The binder covered a surface made mostly of β-strands and their adjoining loops, where exposed hydrophobic side chains lay among charged ones, most of them acidic. This surface belonged to the RCK C-terminal domain of the Trk system potassium uptake protein TrkA homolog from Methanocaldococcus jannaschii, and the binder was an antibody Fv. Every structure and binding outcome described here was predicted by computation, not measured.

Target sequence: LDLAIVGRGEAEILEFIIPEKAKVVNKKIKELGRPQDYLIIAIYDGDELKIPSGDTELKSGDRVLVLVKKDAADAIRKMFLE

Starting design: VH: QVQLVQSGAEVKKPGASVKVSCKASGYDFRLYFIHWVRQAPGQGLEWMGRILSLVNFIKYAPRLQDRVTMTRDTSTSTVYMELSSLRSEDTAVYYCARPGNKDKYYWGQGTTVTVSS VL: DVVMTQSPLSLPVTLGQPASISCKSSQSLLVSNGNNFLNWFQQRPGQSPRRLIYWGSGQKSGVPDRFSGSGSGTDFTLKISRVEAEDVGVYYCMQDLVVPDTFGQGTRLEIK

Binder residues are marked HC (heavy chain) or LC (light chain), and unmarked residues belong to the target. Numbering is sequential along each chain and follows no antibody scheme. Each step was made on the incumbent, the best design up to that point, and compared with it.

The first step, HC F33Y in CDR-H1, underperformed the starting design in silico. The phenylalanine had rested against Y44 and L65 of the target, whereas the tyrosine variant could not be placed with confidence. The added hydroxyl may have been hard to accommodate in this largely nonpolar spot, but there was no reliable structure to confirm that.

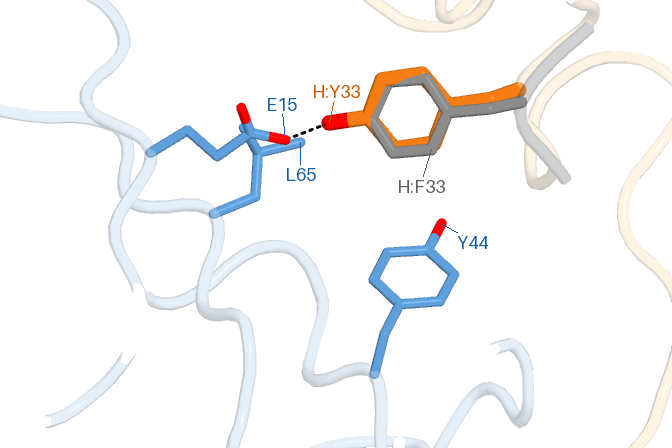
HC F33Y with target E15, Y44 and L65, showing the old side chain in gray, the new one in orange and the target's residues in blue. Only one of the repeated predictions is pictured each time, with dashes for its possible hydrogen bonds; the text follows the consensus of the predictions, so the two can differ.

HC R50W, in CDR-H2, also came out behind in the prediction. The arginine had formed a salt bridge with E15 while lying near the like charge of R63. Tryptophan could offer neither that attraction nor that repulsion, and the model found no trustworthy binding arrangement for it. The lost charge pair and the bulky ring were both plausible causes. The starting design remained the incumbent.

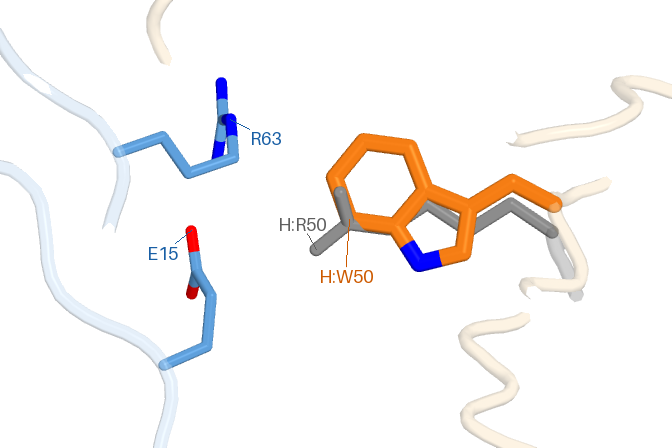
HC R50W with target E15 and R63.

With LC D96N in CDR-L3, predicted affinity was far higher, and this design became the incumbent. Aspartate and asparagine both hydrogen-bonded to R63 through the backbone, so the direct contact did not explain the gain. Asparagine is close to aspartate in shape but neutral, and shedding a negative charge may have suited a surface this acidic.

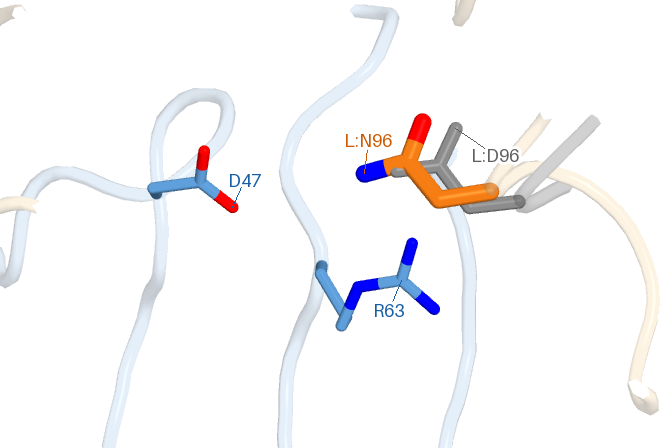
LC D96N beside target D47 and R63.

The next step, HC R50H, lowered predicted affinity and was dropped. Where arginine had made its salt bridge, the shorter and mostly uncharged histidine only grazed E15. Taken with the tryptophan result, this suggested that reaching E15 with a positive charge was worth more than avoiding R63.

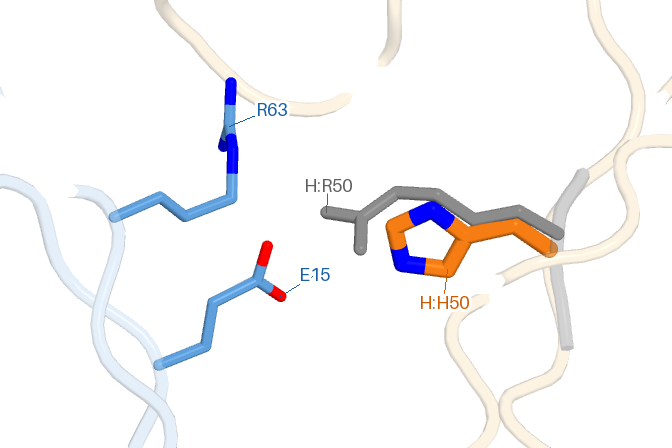
HC R50H with target E15 and R63.

LC S32L, in CDR-L1, underperformed the incumbent in silico. Serine had made only glancing contact with E20 and S60, while leucine settled against E20. Elsewhere, HC N101 gained a hydrogen bond to the backbone of L49 and LC N33 met G61, but LC F37 came away from I17. Losing that hydrophobic contact, or setting a greasy side chain by a glutamate, may have outweighed the gains. Serine stayed.

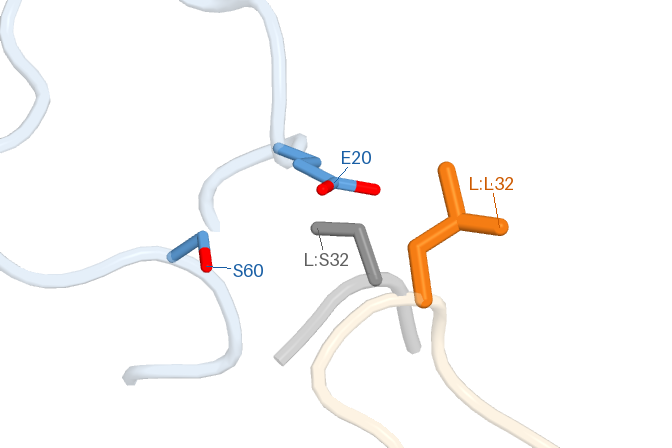
LC S32L near target E20 and S60.

One position along, LC N33P came out ahead in the prediction and was carried forward. The asparagine had scarcely reached S60, whereas proline lay against E20. Proline also restricts the backbone, so it may have steadied CDR-L1 in a shape that fitted the target's loop.

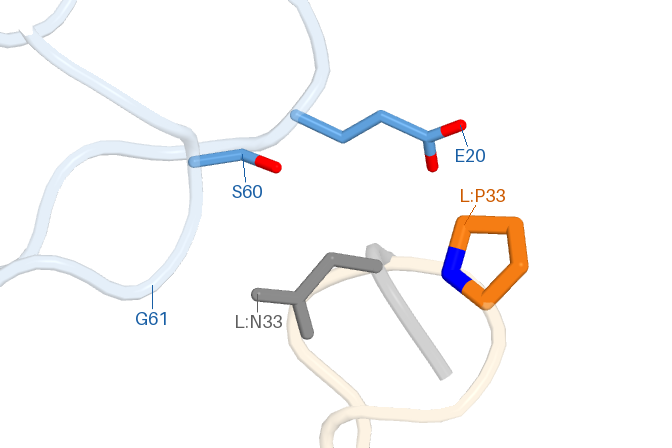
LC N33P with target E20, S60 and G61.

LC L97M, in CDR-L3, left predicted affinity about the same and was not adopted. Leucine had sat against I17, which methionine only brushed. LC V31 also lost its contact with I17, HC F33 parted from L65, and LC S32 shifted from E20 to S60. These changes in packing did not translate into a clear penalty.

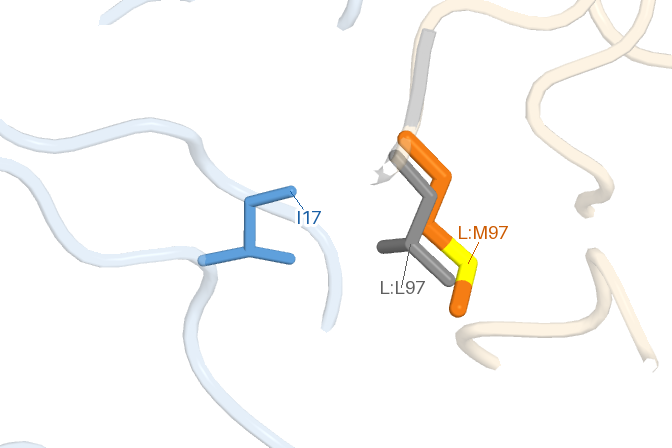
LC L97M and target I17.

LC G58N, in CDR-L2, finished about level in the prediction, and the incumbent stood. Neither residue touched the target consistently. A hydrogen bond appeared elsewhere, between HC N101 and E48, without evident benefit.

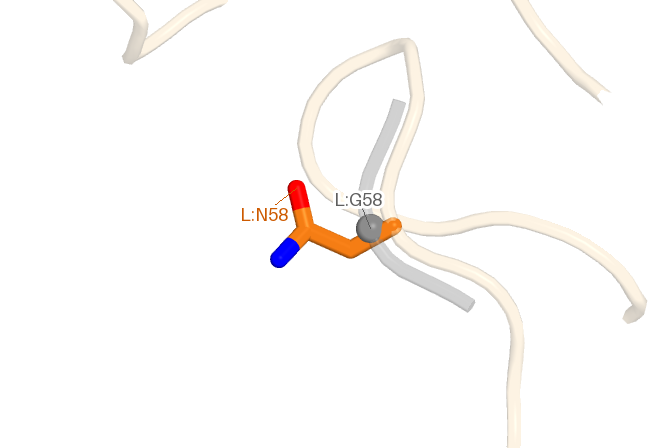
LC G58N, with no target residue near enough to draw.

The following step paired LC V31I in CDR-L1 with the reversion LC N96D, and the pair underperformed in silico. Isoleucine leaned on I17 as valine had. The aspartate kept the backbone hydrogen bond to R63 but brought a negative charge close to D47. HC N56 gained packing and hydrogen bonding with D2, LC N35 bonded to the backbone of S60, and HC F33 lost L65. Repulsion from D47 would fit the earlier gain from LC D96N, though this step could not apportion the loss. Neither substitution was kept.

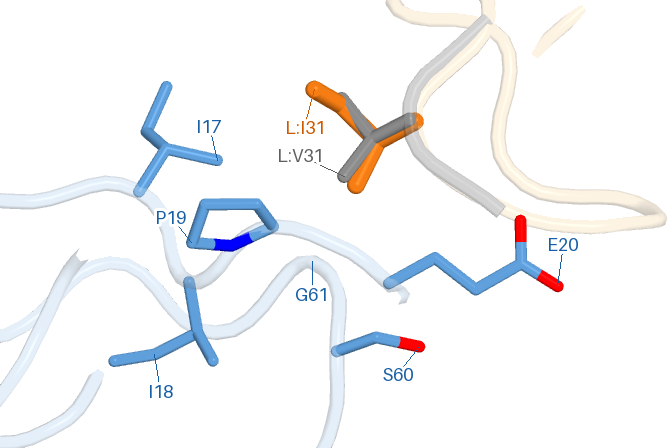
LC V31I among target I17, I18, P19, E20, S60 and G61.

Together, HC S53A in CDR-H2 and HC D103N in CDR-H3 slightly outperformed the incumbent in silico, and both were retained. Neither position had a lasting contact with the target before or after, so the interface offered no direct explanation. Less negative charge on the binder or a subtle change in loop shape was possible, but neither substitution was tested alone.

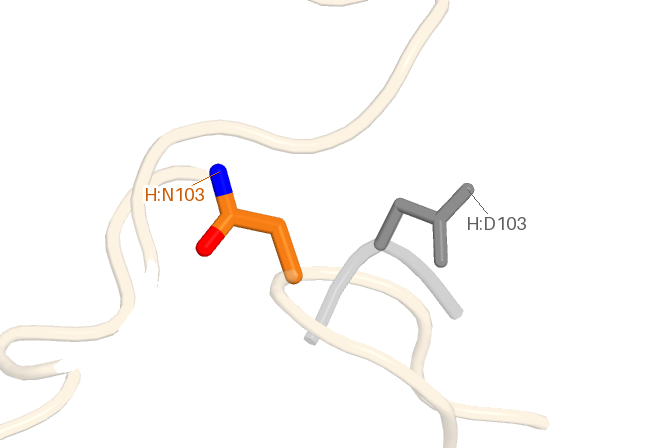
HC D103N, with no target residue close enough to be shown.

Predicted affinity was lower when LC V31L was combined with the reversion LC P33N, and the incumbent was unchanged. Leucine failed to hold the contact that valine had made with I17. Asparagine exchanged proline's contact with E20 for a hydrogen bond to the backbone of S60, and HC V55 moved from target L3 to V6. CDR-L1 thus gave up packing at both positions, a likely source of the loss that could not be assigned to either alone.

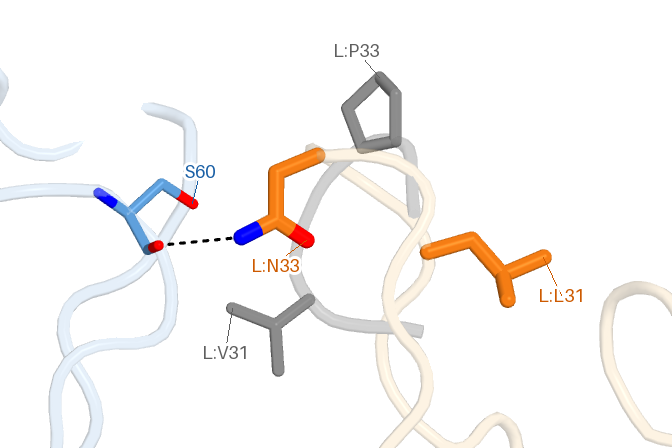
LC V31L and LC P33N near target S60, with the old binder laid onto the new pose.

LC N35I, also in CDR-L1, came out ahead in the prediction and gave the new incumbent. Asparagine had skimmed S60, and isoleucine lay just as lightly against S60 and G61. Such faint contacts hardly accounted for the improvement, although the branched side chain might have helped to shape the loop.

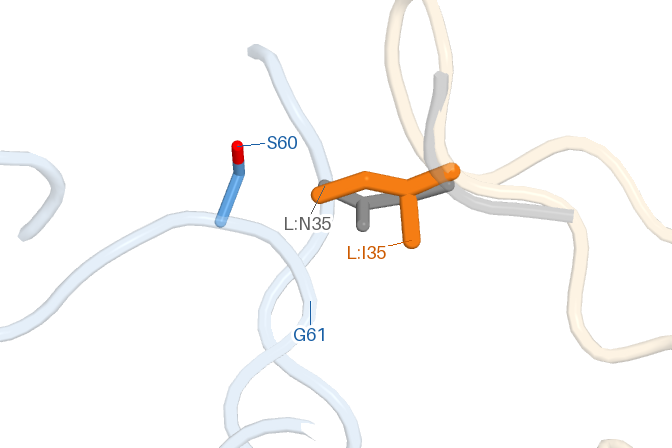
LC N35I beside target S60 and G61.

LC S32F fell far behind in the prediction and was discarded. In the incumbent, the serine both rested on E20 and hydrogen-bonded to S60. Phenylalanine kept the E20 contact but lost the bond. Its neighbour LC V31 lost both its packing against I17 and its backbone-to-backbone hydrogen bond with E20, while HC N101 left E48 and HC L52 gained contact with L65. As with leucine, a large hydrophobic residue seemed to disturb the seating of the surrounding loop.

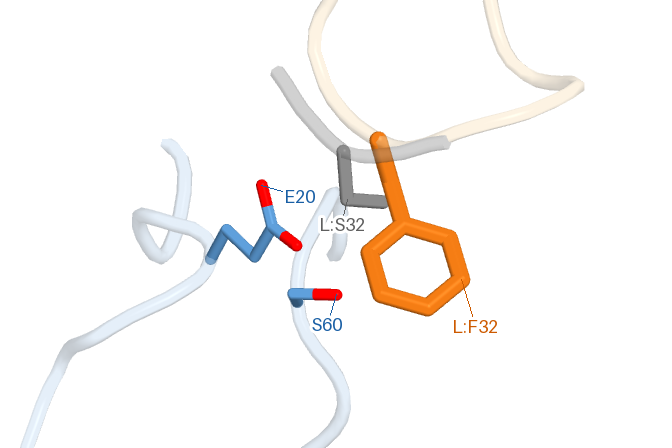
LC S32F with target E20 and S60.

Combining LC Q59R in CDR-L2 with LC N96D made little difference to predicted affinity, so neither was adopted. Neither glutamine nor arginine engaged the target steadily. The aspartate again lay near D47 and kept its backbone hydrogen bond to R63, but this time it also formed a salt bridge with R63. HC V55 gained contact with target L1, and the backbones of HC K102 and target G46 became hydrogen-bonded. These additions, or the extra positive charge of LC R59, may have offset the repulsion, so aspartate did not bring a net loss in every setting.

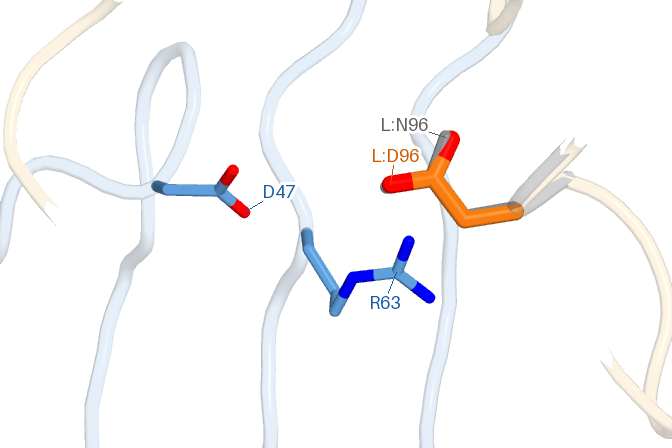
LC N96D with target D47 and R63.

The best design overall was the incumbent produced by the LC N35I step. It carried HC S53A, HC D103N, LC N33P, LC N35I and LC D96N. Its predicted affinity was far higher than that of the starting design, and its interface was modelled with confidence.

Final design: VH: QVQLVQSGAEVKKPGASVKVSCKASGYDFRLYFIHWVRQAPGQGLEWMGRILALVNFIKYAPRLQDRVTMTRDTSTSTVYMELSSLRSEDTAVYYCARPGNKNKYYWGQGTTVTVSS VL: DVVMTQSPLSLPVTLGQPASISCKSSQSLLVSPGINFLNWFQQRPGQSPRRLIYWGSGQKSGVPDRFSGSGSGTDFTLKISRVEAEDVGVYYCMQNLVVPDTFGQGTRLEIK

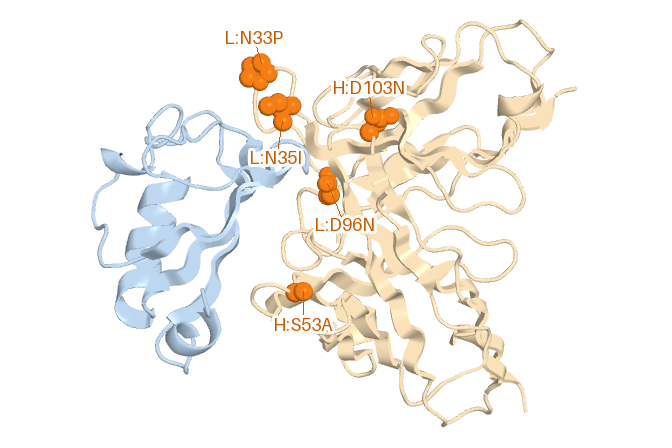
The whole final complex, with the target in pale blue, the binder in pale orange and the side chains that differ from the start as orange spheres.

The predictions favored a binder that covered the target's strands with hydrophobic and aromatic side chains. HC F33 lay on Y44 and L65, HC V55 and HC F57 covered the patch around I13, and HC L31 and HC Y32 met L49. LC V31, LC F37 and LC L97 gathered around I17, while LC W55 covered D45 and G46. Long positive side chains answered the acidic residues, with HC R50 paired to E15 and the framework residue LC R51 to D47. Several of these positions were never varied, so their roles rested on the modelled contacts alone.

Against the target's E20 and S60 loops, the predictions favored a small hydrogen-bonding serine at LC 32, proline at LC 33 and isoleucine at LC 35. At LC 96 they favored neutral asparagine, which kept the backbone bond to R63 without placing a negative charge beside D47. They argued against adding a hydroxyl at HC 33, trading arginine for a ring at HC 50, putting hydrophobic bulk at LC 32, and CDR-L1 changes that drew that loop away from I17.